The target is an anti-sigma factor antagonist from Bacillota.

Target sequence: MEMEYQVKGPYLIIQVGRELDHHQAEHIRQVLERIGRERDIRNIIFDFTKTTFMDSSGVGMLISRYRDLSMCGGTVCAAGVCPAVEKLFYVSGLHKIIRVYSEVEDVFNGQK

Starting nanobody, numbered sequentially along the chain: EVQLVESGGGLVQAGGSLRLSCVASGITLGDKLLAWYRQPPGNERDWVATIAGSNALYADSVKGRFTVSRDNAKNTLYLQMNSLEPEDTATYYCWDLESNIWGQGTLVTVSS

Co-folded model of the target and the binder:
Amino acid sequence: MEMEYQVKGPYLIIQVGRELDHHQAEHIRQVLERIGRERDIRNIIFDFTKTTFMDSSGVGMLISRYRDLSMCGGTVCAAGVCPAVEKLFYVSGLHKIIRVYSEVEDVFNGQK
Amino acid sequence: EVQLVESGGGLVQAGGSLRLSCVASGITLGDKLLAWYRQPPGNERDWVATIAGSNALYADSVKGRFTVSRDNAKNTLYLQMNSLEPEDTATYYCWDLESNIWGQGTLVTVSS
Repeated sequence: MEMEYQVKGPYLIIQVGRELDHHQAEHIRQVLERIGRERDIRNIIFDFTKTTFMDSSGVGMLISRYRDLSMCGGTVCAAGVCPAVEKLFYVSGLHKIIRVYSEVEDVFNGQK
Repeated sequence: EVQLVESGGGLVQAGGSLRLSCVASGITLGDKLLAWYRQPPGNERDWVATIAGSNALYADSVKGRFTVSRDNAKNTLYLQMNSLEPEDTATYYCWDLESNIWGQGTLVTVSS
């Protein structure tokens, strides 16, 4: 199944699947590489509304995207994160570099 | 039984360097999600660094001065601390986030 994404203004919105594991992390990398050939990707929103699980591969992928975008002055944020995944954001320190919003729309409104 | 044992703490003058070790037994560290936390005297535990596979993330207060790494052959997580400041004084803990296992901590004291 191909990963769902959309472009809205300066943002690339990526729909994360049910489990952010090795397979999904690699798929995201490939999609971003493909899109990056045609667009200047500076801001990514990871939409976690369907996501119930994330492992170390997911954490590593998010760190990599943050590092890449930070080098060009861009941003990475997350939306719709369930309690279990949000706990992982907190204890791993991801929340310090990736802002978590309740919904994707909140990113556009600047809501916390 | 699964254990994480920190070592390498001690008294060091400001500007100095120290390398902490966290040796695991009963589990293989591998590509696990691992973190360093520290607890300054009289304060709560504070996130320092996370390693996920080959990716590392650091708290702003230590970025550029601390480096986390692992040696899978020795089943050991390291924290290299350079340019130490009195504010780095704390008990340092390693944590396997996936199994929720903490070490007992190693005390680092940085004098002026």

All structures and binding outcomes described here are computed, not measured.

The first variant changes the binder's leucine 33 to isoleucine and asparagine 55 to glycine, and it greatly underperforms the starting design in silico. In that design, Leu33 of CDR1 rests against the target's Ser56, Val59 and Leu88, while Asn55 of CDR2 lies on Ile63 and hydrogen-bonds to Arg67. The variant cannot be placed reliably on the target, so neither substitution can be singled out. The starting design remains the template, the best design so far, on which each new variant is built.

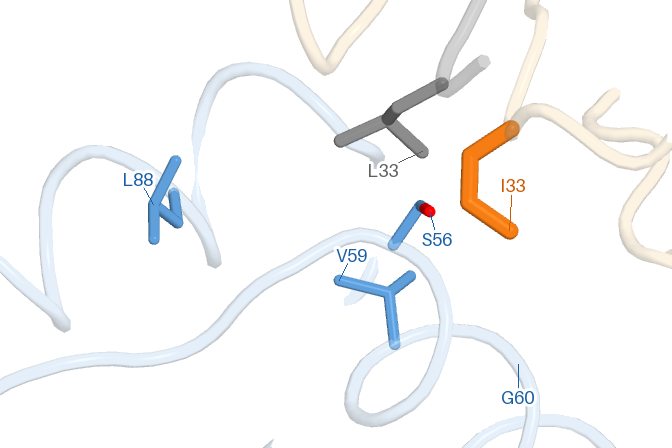
Leucine 33 to isoleucine near the target's Ser56, Val59 and Leu88, with the old side chain gray, the new one orange and target residues blue. Dashes in these pictures mark polar contacts in a single prediction; the text counts only contacts that most of the models share.

With leucine 33 to asparagine and alanine 52 to threonine, the modelled interaction gets much weaker. Both original residues touch the target's Val59, Ala52 doing so from CDR2. Polar groups may be unwelcome beside this nonpolar side chain, but the variant's position is too uncertain to tell, and it is set aside.

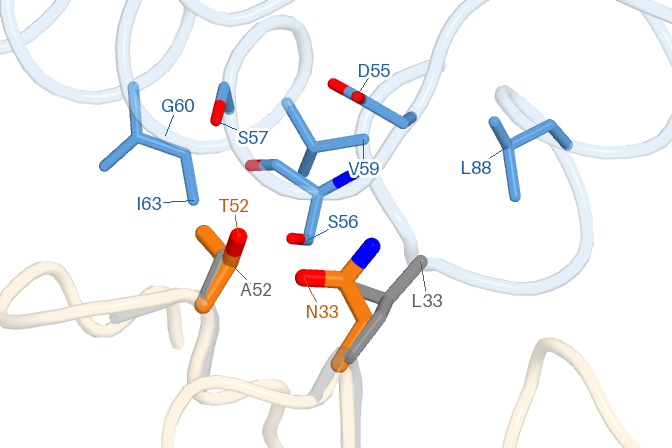
Leucine 33 to asparagine and alanine 52 to threonine, overlaid on the earlier pose near the target's Ser56, Val59 and Leu88.

Changing lysine 32 to leucine alone makes the design underperform by a wide margin in silico. Lys32, in CDR1, has no persistent contact with the target, yet the variant has no dependable binding pose. The contacts do not explain this result, and lysine stays.

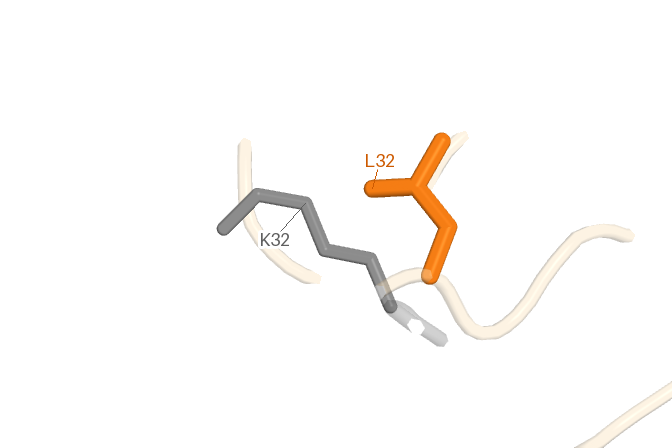
Lysine 32 to leucine, with no target residue near enough to be drawn.

A variant combining asparagine 55 to serine with alanine 56 to isoleucine outperforms the template in silico. The shorter Ser55 gives up the bond to the target's Arg67 but sits against Gly60 and Ile63, hydrogen-bonding to the Gly60 backbone and to Ser64. Binder residue 56, which as alanine only grazed Ile63, now bonds to Arg67 through its own backbone. The loop seems to fit the target helix more closely, although the credit cannot be divided. Both substitutions enter the template.

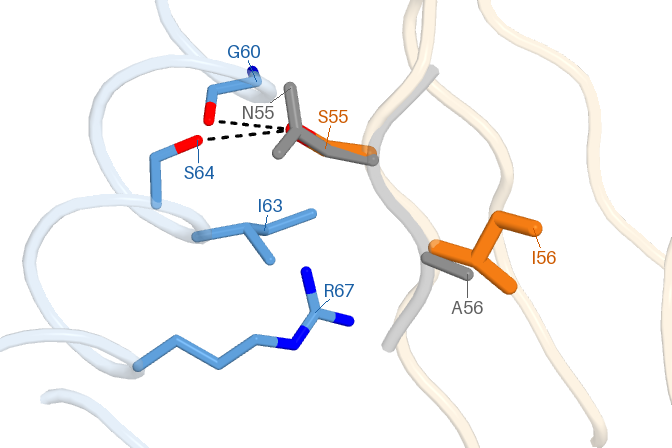
Asparagine 55 to serine and alanine 56 to isoleucine beside the target's Gly60, Ile63, Ser64 and Arg67.

When aspartate 31 to tyrosine is paired with leucine 97 to glycine, the modelled interaction weakens sharply. The backbone of Asp31 in CDR1 bonded to the target's Ser56, which the tyrosine merely brushes. In CDR3, Leu97 covered the target's Val91 and Ser92, and glycine has no side chain to replace it. Either loss could matter, and the template is unchanged.

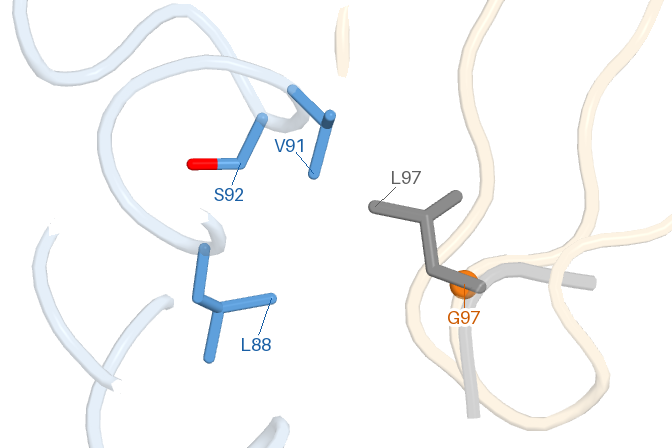
Leucine 97 to glycine near the target's Leu88, Val91 and Ser92.

Leucine 33 to threonine, together with leucine 57 to histidine, gives a variant that falls far below the template in silico. Leu33 lay against the target's Ser56 and Val59, and Leu57 of CDR2 against its Ile63, Gly93 and Ile97. More polar side chains plausibly suit these largely hydrophobic patches poorly, though no trustworthy pose emerges to confirm it. Both leucines are retained.

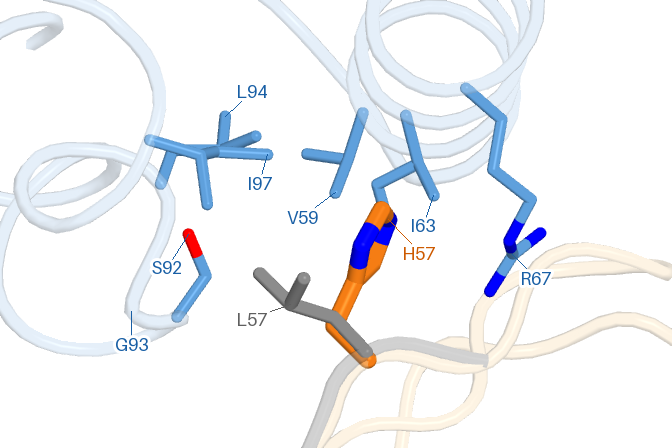
Leucine 57 to histidine, overlaid on the earlier pose near the target's Ile63, Gly93 and Ile97.

The single substitution of leucine 33 to alanine weakens the modelled interaction. Alanine still touches the target's Ser56 and adds a backbone hydrogen bond to it, but no longer reaches Val59. Other binder residues shift: Asp31 loses its bond to Ser56, Leu97 moves from Val91 and Ser92 to Leu88, and Glu98 bonds to the Ser56 backbone while nearing the like charge of the target's Asp55. Leucine's reach appears to help seat the binder, and it is kept.

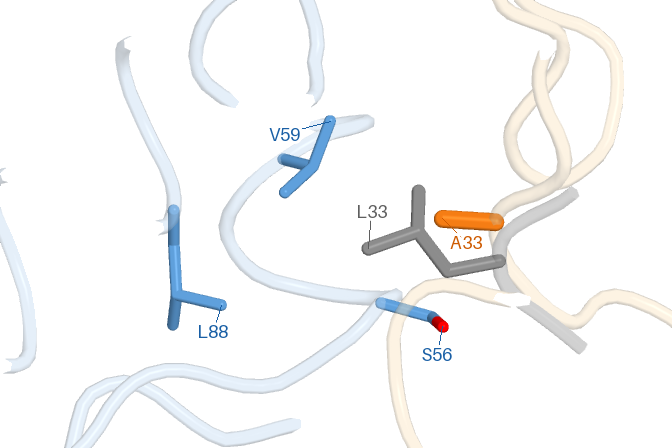
Leucine 33 to alanine beside the target's Ser56, Val59 and Leu88.

The variant with leucine 33 to valine and serine 55 to glutamate underperforms heavily in silico and is discarded. Valine shortens the side chain that met the target's Ser56 and Val59, while glutamate puts a long, charged group where serine nestled against Gly60 and Ile63. Crowding is conceivable, but the predicted arrangement is too doubtful to assign a cause.

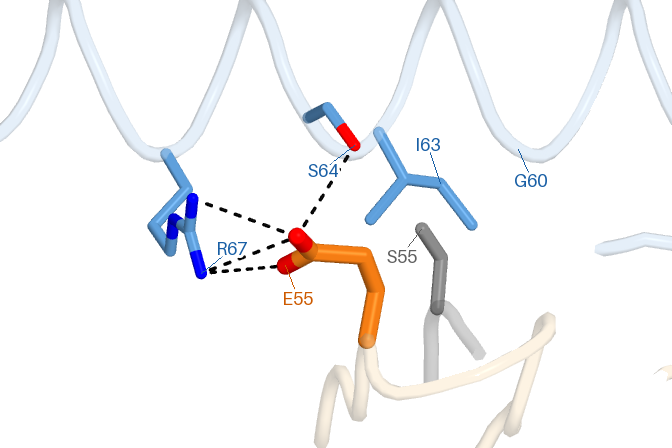
Serine 55 to glutamate near the target's Gly60, Ile63, Ser64 and Arg67.

A weaker modelled interaction follows from isoleucine 56 to alanine combined with leucine 97 to valine. Ala56 preserves the backbone bond to the target's Arg67, and the binder's Ala52 gains a contact with Ser56. Val97, however, only skims the target's Leu88 and Val91, whereas leucine sat firmly on Val91 and Ser92. The shorter CDR3 side chain is the likelier cause, though it is not tested alone. Neither change is adopted.

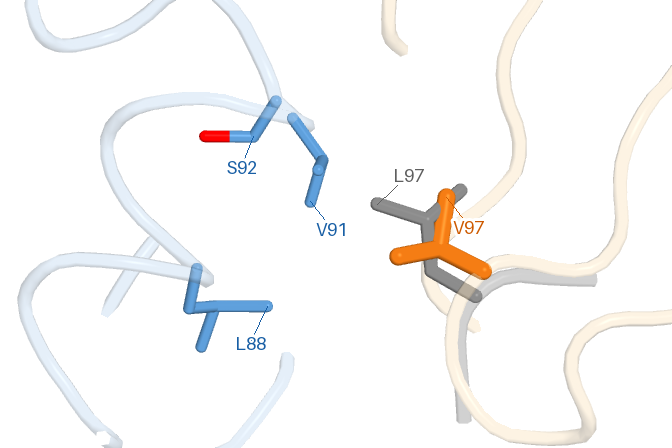
Leucine 97 to valine beside the target's Leu88, Val91 and Ser92.

Substituting isoleucine 56 to glutamate and glutamate 98 to alanine makes the modelled interaction far weaker. Glu56 keeps the backbone bond to the target's Arg67 without forming a salt bridge, and in CDR3 Ala98 loses the hydrogen bond that glutamate made to the target's Ser56. The target's Ser92 also loses its bond from framework Trp47 and its contact with Leu97, which now touches Leu88. The disturbance thus spreads beyond the substituted sites, and the template stands.

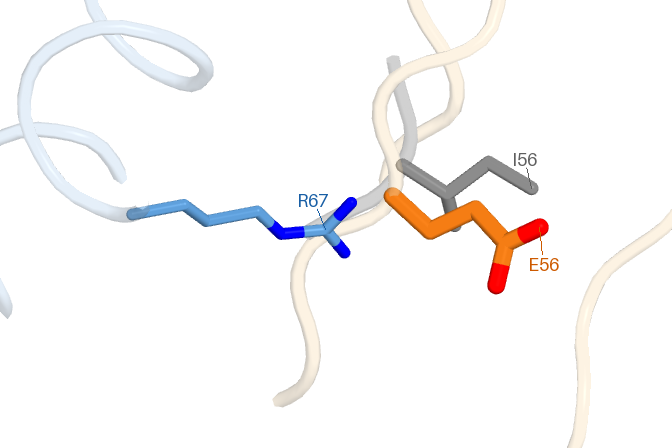
Isoleucine 56 to glutamate beside the target's Arg67.

Serine 55 to asparagine with leucine 57 to lysine underperforms markedly in silico. The pair removes the serine that bonded to the target's Gly60 and Ser64 and brings a charge to the patch around its Ile63 and Ile97. Asparagine was compatible with a defined pose in the starting design, so suspicion falls on lysine, but this variant has no reliable pose to inspect. It is not carried forward.

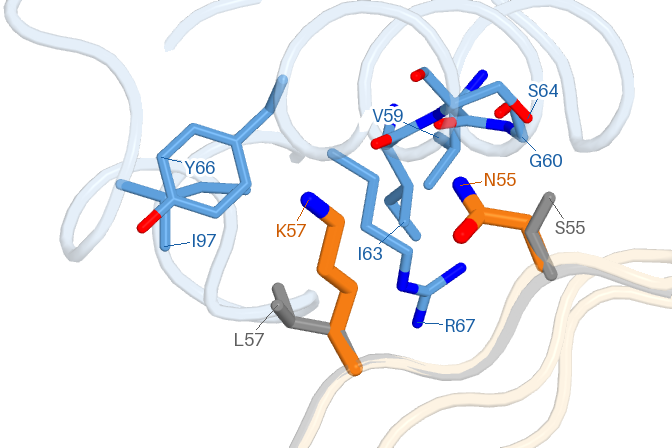
Serine 55 to asparagine and leucine 57 to lysine, overlaid on the earlier pose near the target's Gly60, Ile63, Ser64 and Ile97.

Lysine 32 to leucine, now made on the template with Ser55 and Ile56, underperforms in silico. Both side chains make only glancing contact with the target's Ser56, and the binder's Glu98 gains a bond to that residue's backbone. Nothing here accounts for the decline, and lysine is kept.

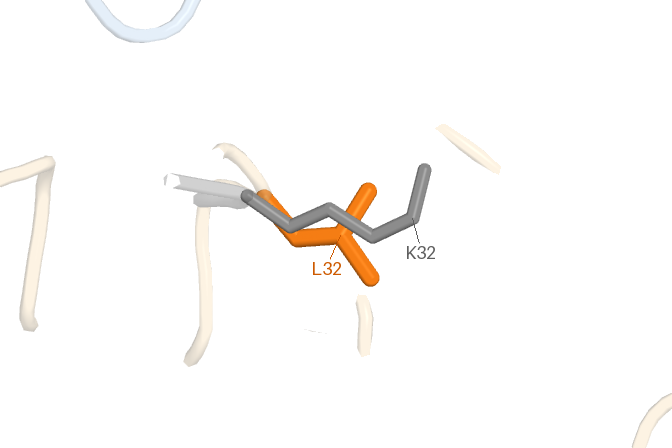
Lysine 32 to leucine, with no target residue within drawing distance.

On changing leucine 97 to isoleucine, the modelled interaction gets stronger. The new side chain rests on the target's Ser92, with its Val91 contact less evident. Elsewhere in the binder, Leu33 reaches Leu88 and Glu98 bonds to the Ser56 backbone, while Leu57 leaves Ile63. Isoleucine has leucine's size but branches nearer the backbone, which may let the binder settle slightly differently. This variant becomes the template.

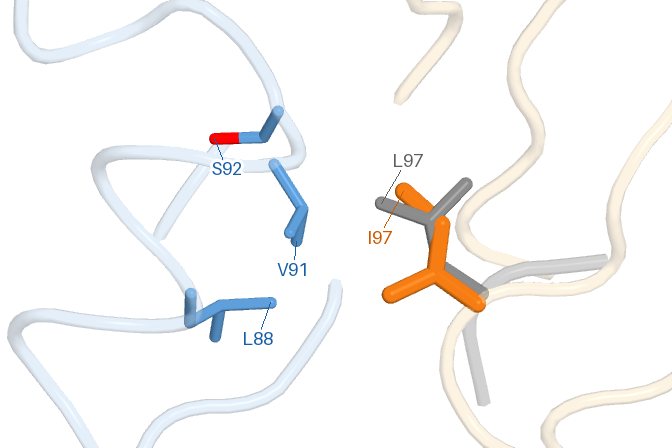
Leucine 97 to isoleucine beside the target's Leu88, Val91 and Ser92.

With alanine 52 to serine, the design underperforms the new template in silico. Serine trades alanine's contact with the target's Val59 for a hydrogen bond to the Ser56 backbone. Meanwhile the binder's Asp31 loses its bond to Ser56, and Leu33 parts from Leu88. The added hydrogen bond apparently does not repay these losses, so alanine remains.

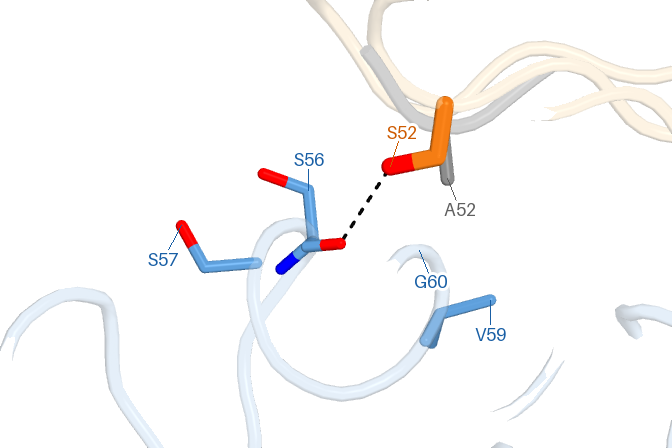
Alanine 52 to serine near the target's Ser56, Val59 and Gly60.

Isoleucine 56 to aspartate and glutamate 98 to arginine together strengthen the modelled interaction. Asp56 retains the backbone bond to the target's Arg67 and adds a salt bridge, which glutamate did not make in the earlier variant. Arg98 gives up the bond to the target's Ser56 and lays its long side chain against Phe53 and Leu88, as Leu33 withdraws from Leu88. It also removes a negative charge from the vicinity of the target's Asp55. Either substitution could supply the gain, and both join the template.

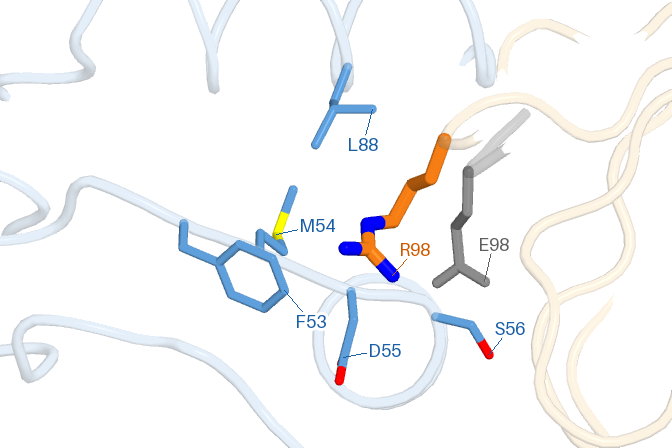
Glutamate 98 to arginine near the target's Phe53, Asp55, Ser56 and Leu88.

The combination of lysine 32 to isoleucine and isoleucine 97 to threonine underperforms severely in silico. Residue 32 remains at the fringe of the target's Ser56. The binder's Ile97 covers both Val91 and Ser92 in this template, but the smaller, polar threonine keeps only Val91. Leu33 also loses the target's Ser56, and Arg98 loses Phe53. Both substitutions are suspect, given the earlier results at these positions, and neither is kept.

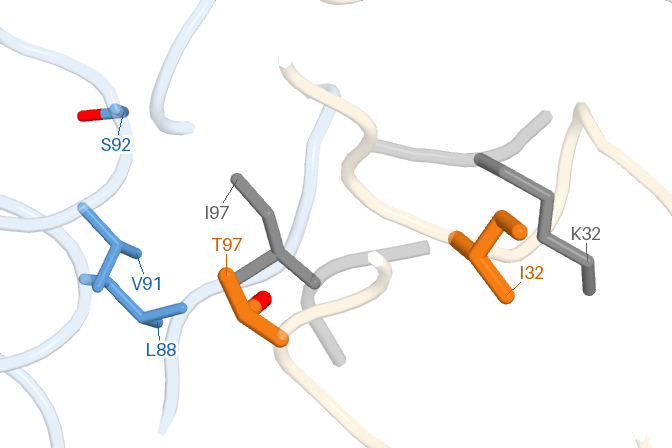
Isoleucine 97 to threonine and lysine 32 to isoleucine, shown with the target's Leu88, Val91 and Ser92.

For alanine 52 to serine with aspartate 56 to alanine, the modelled interaction is much weaker. Ser52 again exchanges the target's Val59 for a bond to the Ser56 backbone. Ala56 loses both the salt bridge and the backbone bond to Arg67, and just grazes Ile63. The drop exceeds that seen earlier with serine alone, suggesting that the link to Arg67 matters. The template is retained.

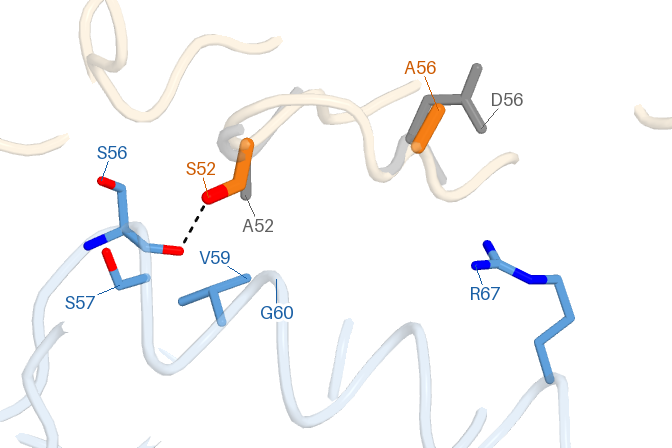
Alanine 52 to serine and aspartate 56 to alanine near the target's Ser56, Val59 and Arg67.

Leucine 33 to phenylalanine produces a variant that greatly underperforms in silico and is not adopted. The ring keeps the contacts with the target's Ser56 and Val59 and extends to Ser92, so lost contacts do not explain the outcome. Since alanine also fared worse than leucine, the site may require a particular size and shape.

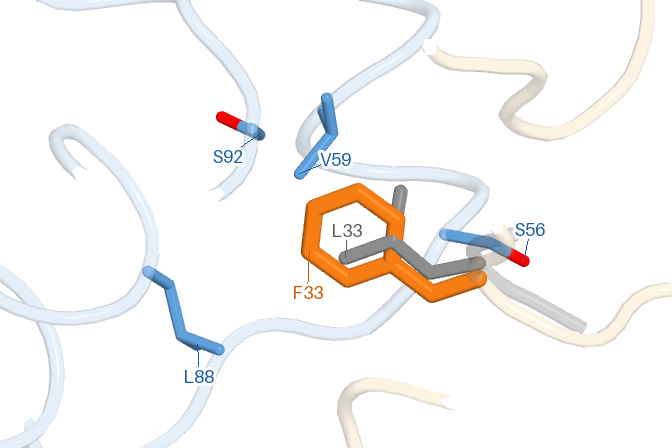
Leucine 33 to phenylalanine among the target's Ser56, Val59, Leu88 and Ser92.

The best design overall therefore carries asparagine 55 to serine, alanine 56 to aspartate, leucine 97 to isoleucine and glutamate 98 to arginine. It far outperforms the starting design in silico, and its interface is predicted with confidence.

Final sequence: EVQLVESGGGLVQAGGSLRLSCVASGITLGDKLLAWYRQPPGNERDWVATIAGSSDLYADSVKGRFTVSRDNAKNTLYLQMNSLEPEDTATYYCWDIRSNIWGQGTLVTVSS

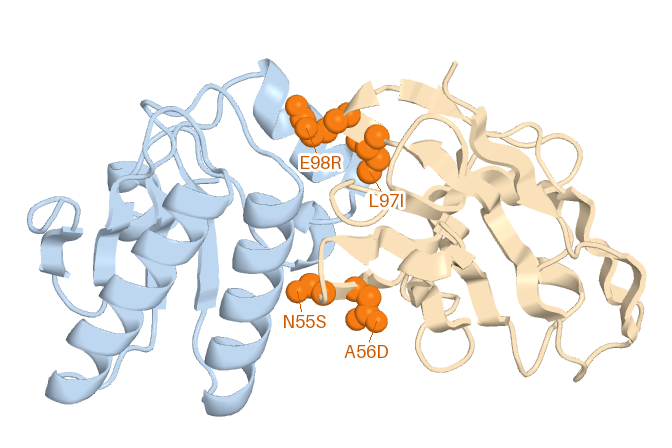
The final complex, with the target pale blue, the binder pale orange and side chains that differ from the start as orange spheres.

On this target, the predictions favor well-fitted nonpolar side chains: leucine at binder position 33 and alanine at 52 against Val59, leucine at 57 against the target's Gly93 and Ile97, and isoleucine at 97 over Val91 and Ser92. The binder's Tyr37, Trp47, Thr50 and Trp95, none of which was varied, complete the contacts from Val91 to Lys96, with Tyr37 and Thr50 bonding to the target's backbone. Around this core, the favored residues, each introduced as part of a pair, are a small serine at 55 for Gly60 and Ser64, aspartate at 56 for Arg67, and arginine at 98 for Phe53 and Leu88.

The predictions disfavor shrinking or enlarging Leu33, adding a hydroxyl at 52, and replacing Lys32 with a hydrophobic residue, despite its scant contact. On evidence from paired substitutions only, they also argue against polar or charged residues at 57 and smaller ones at 97.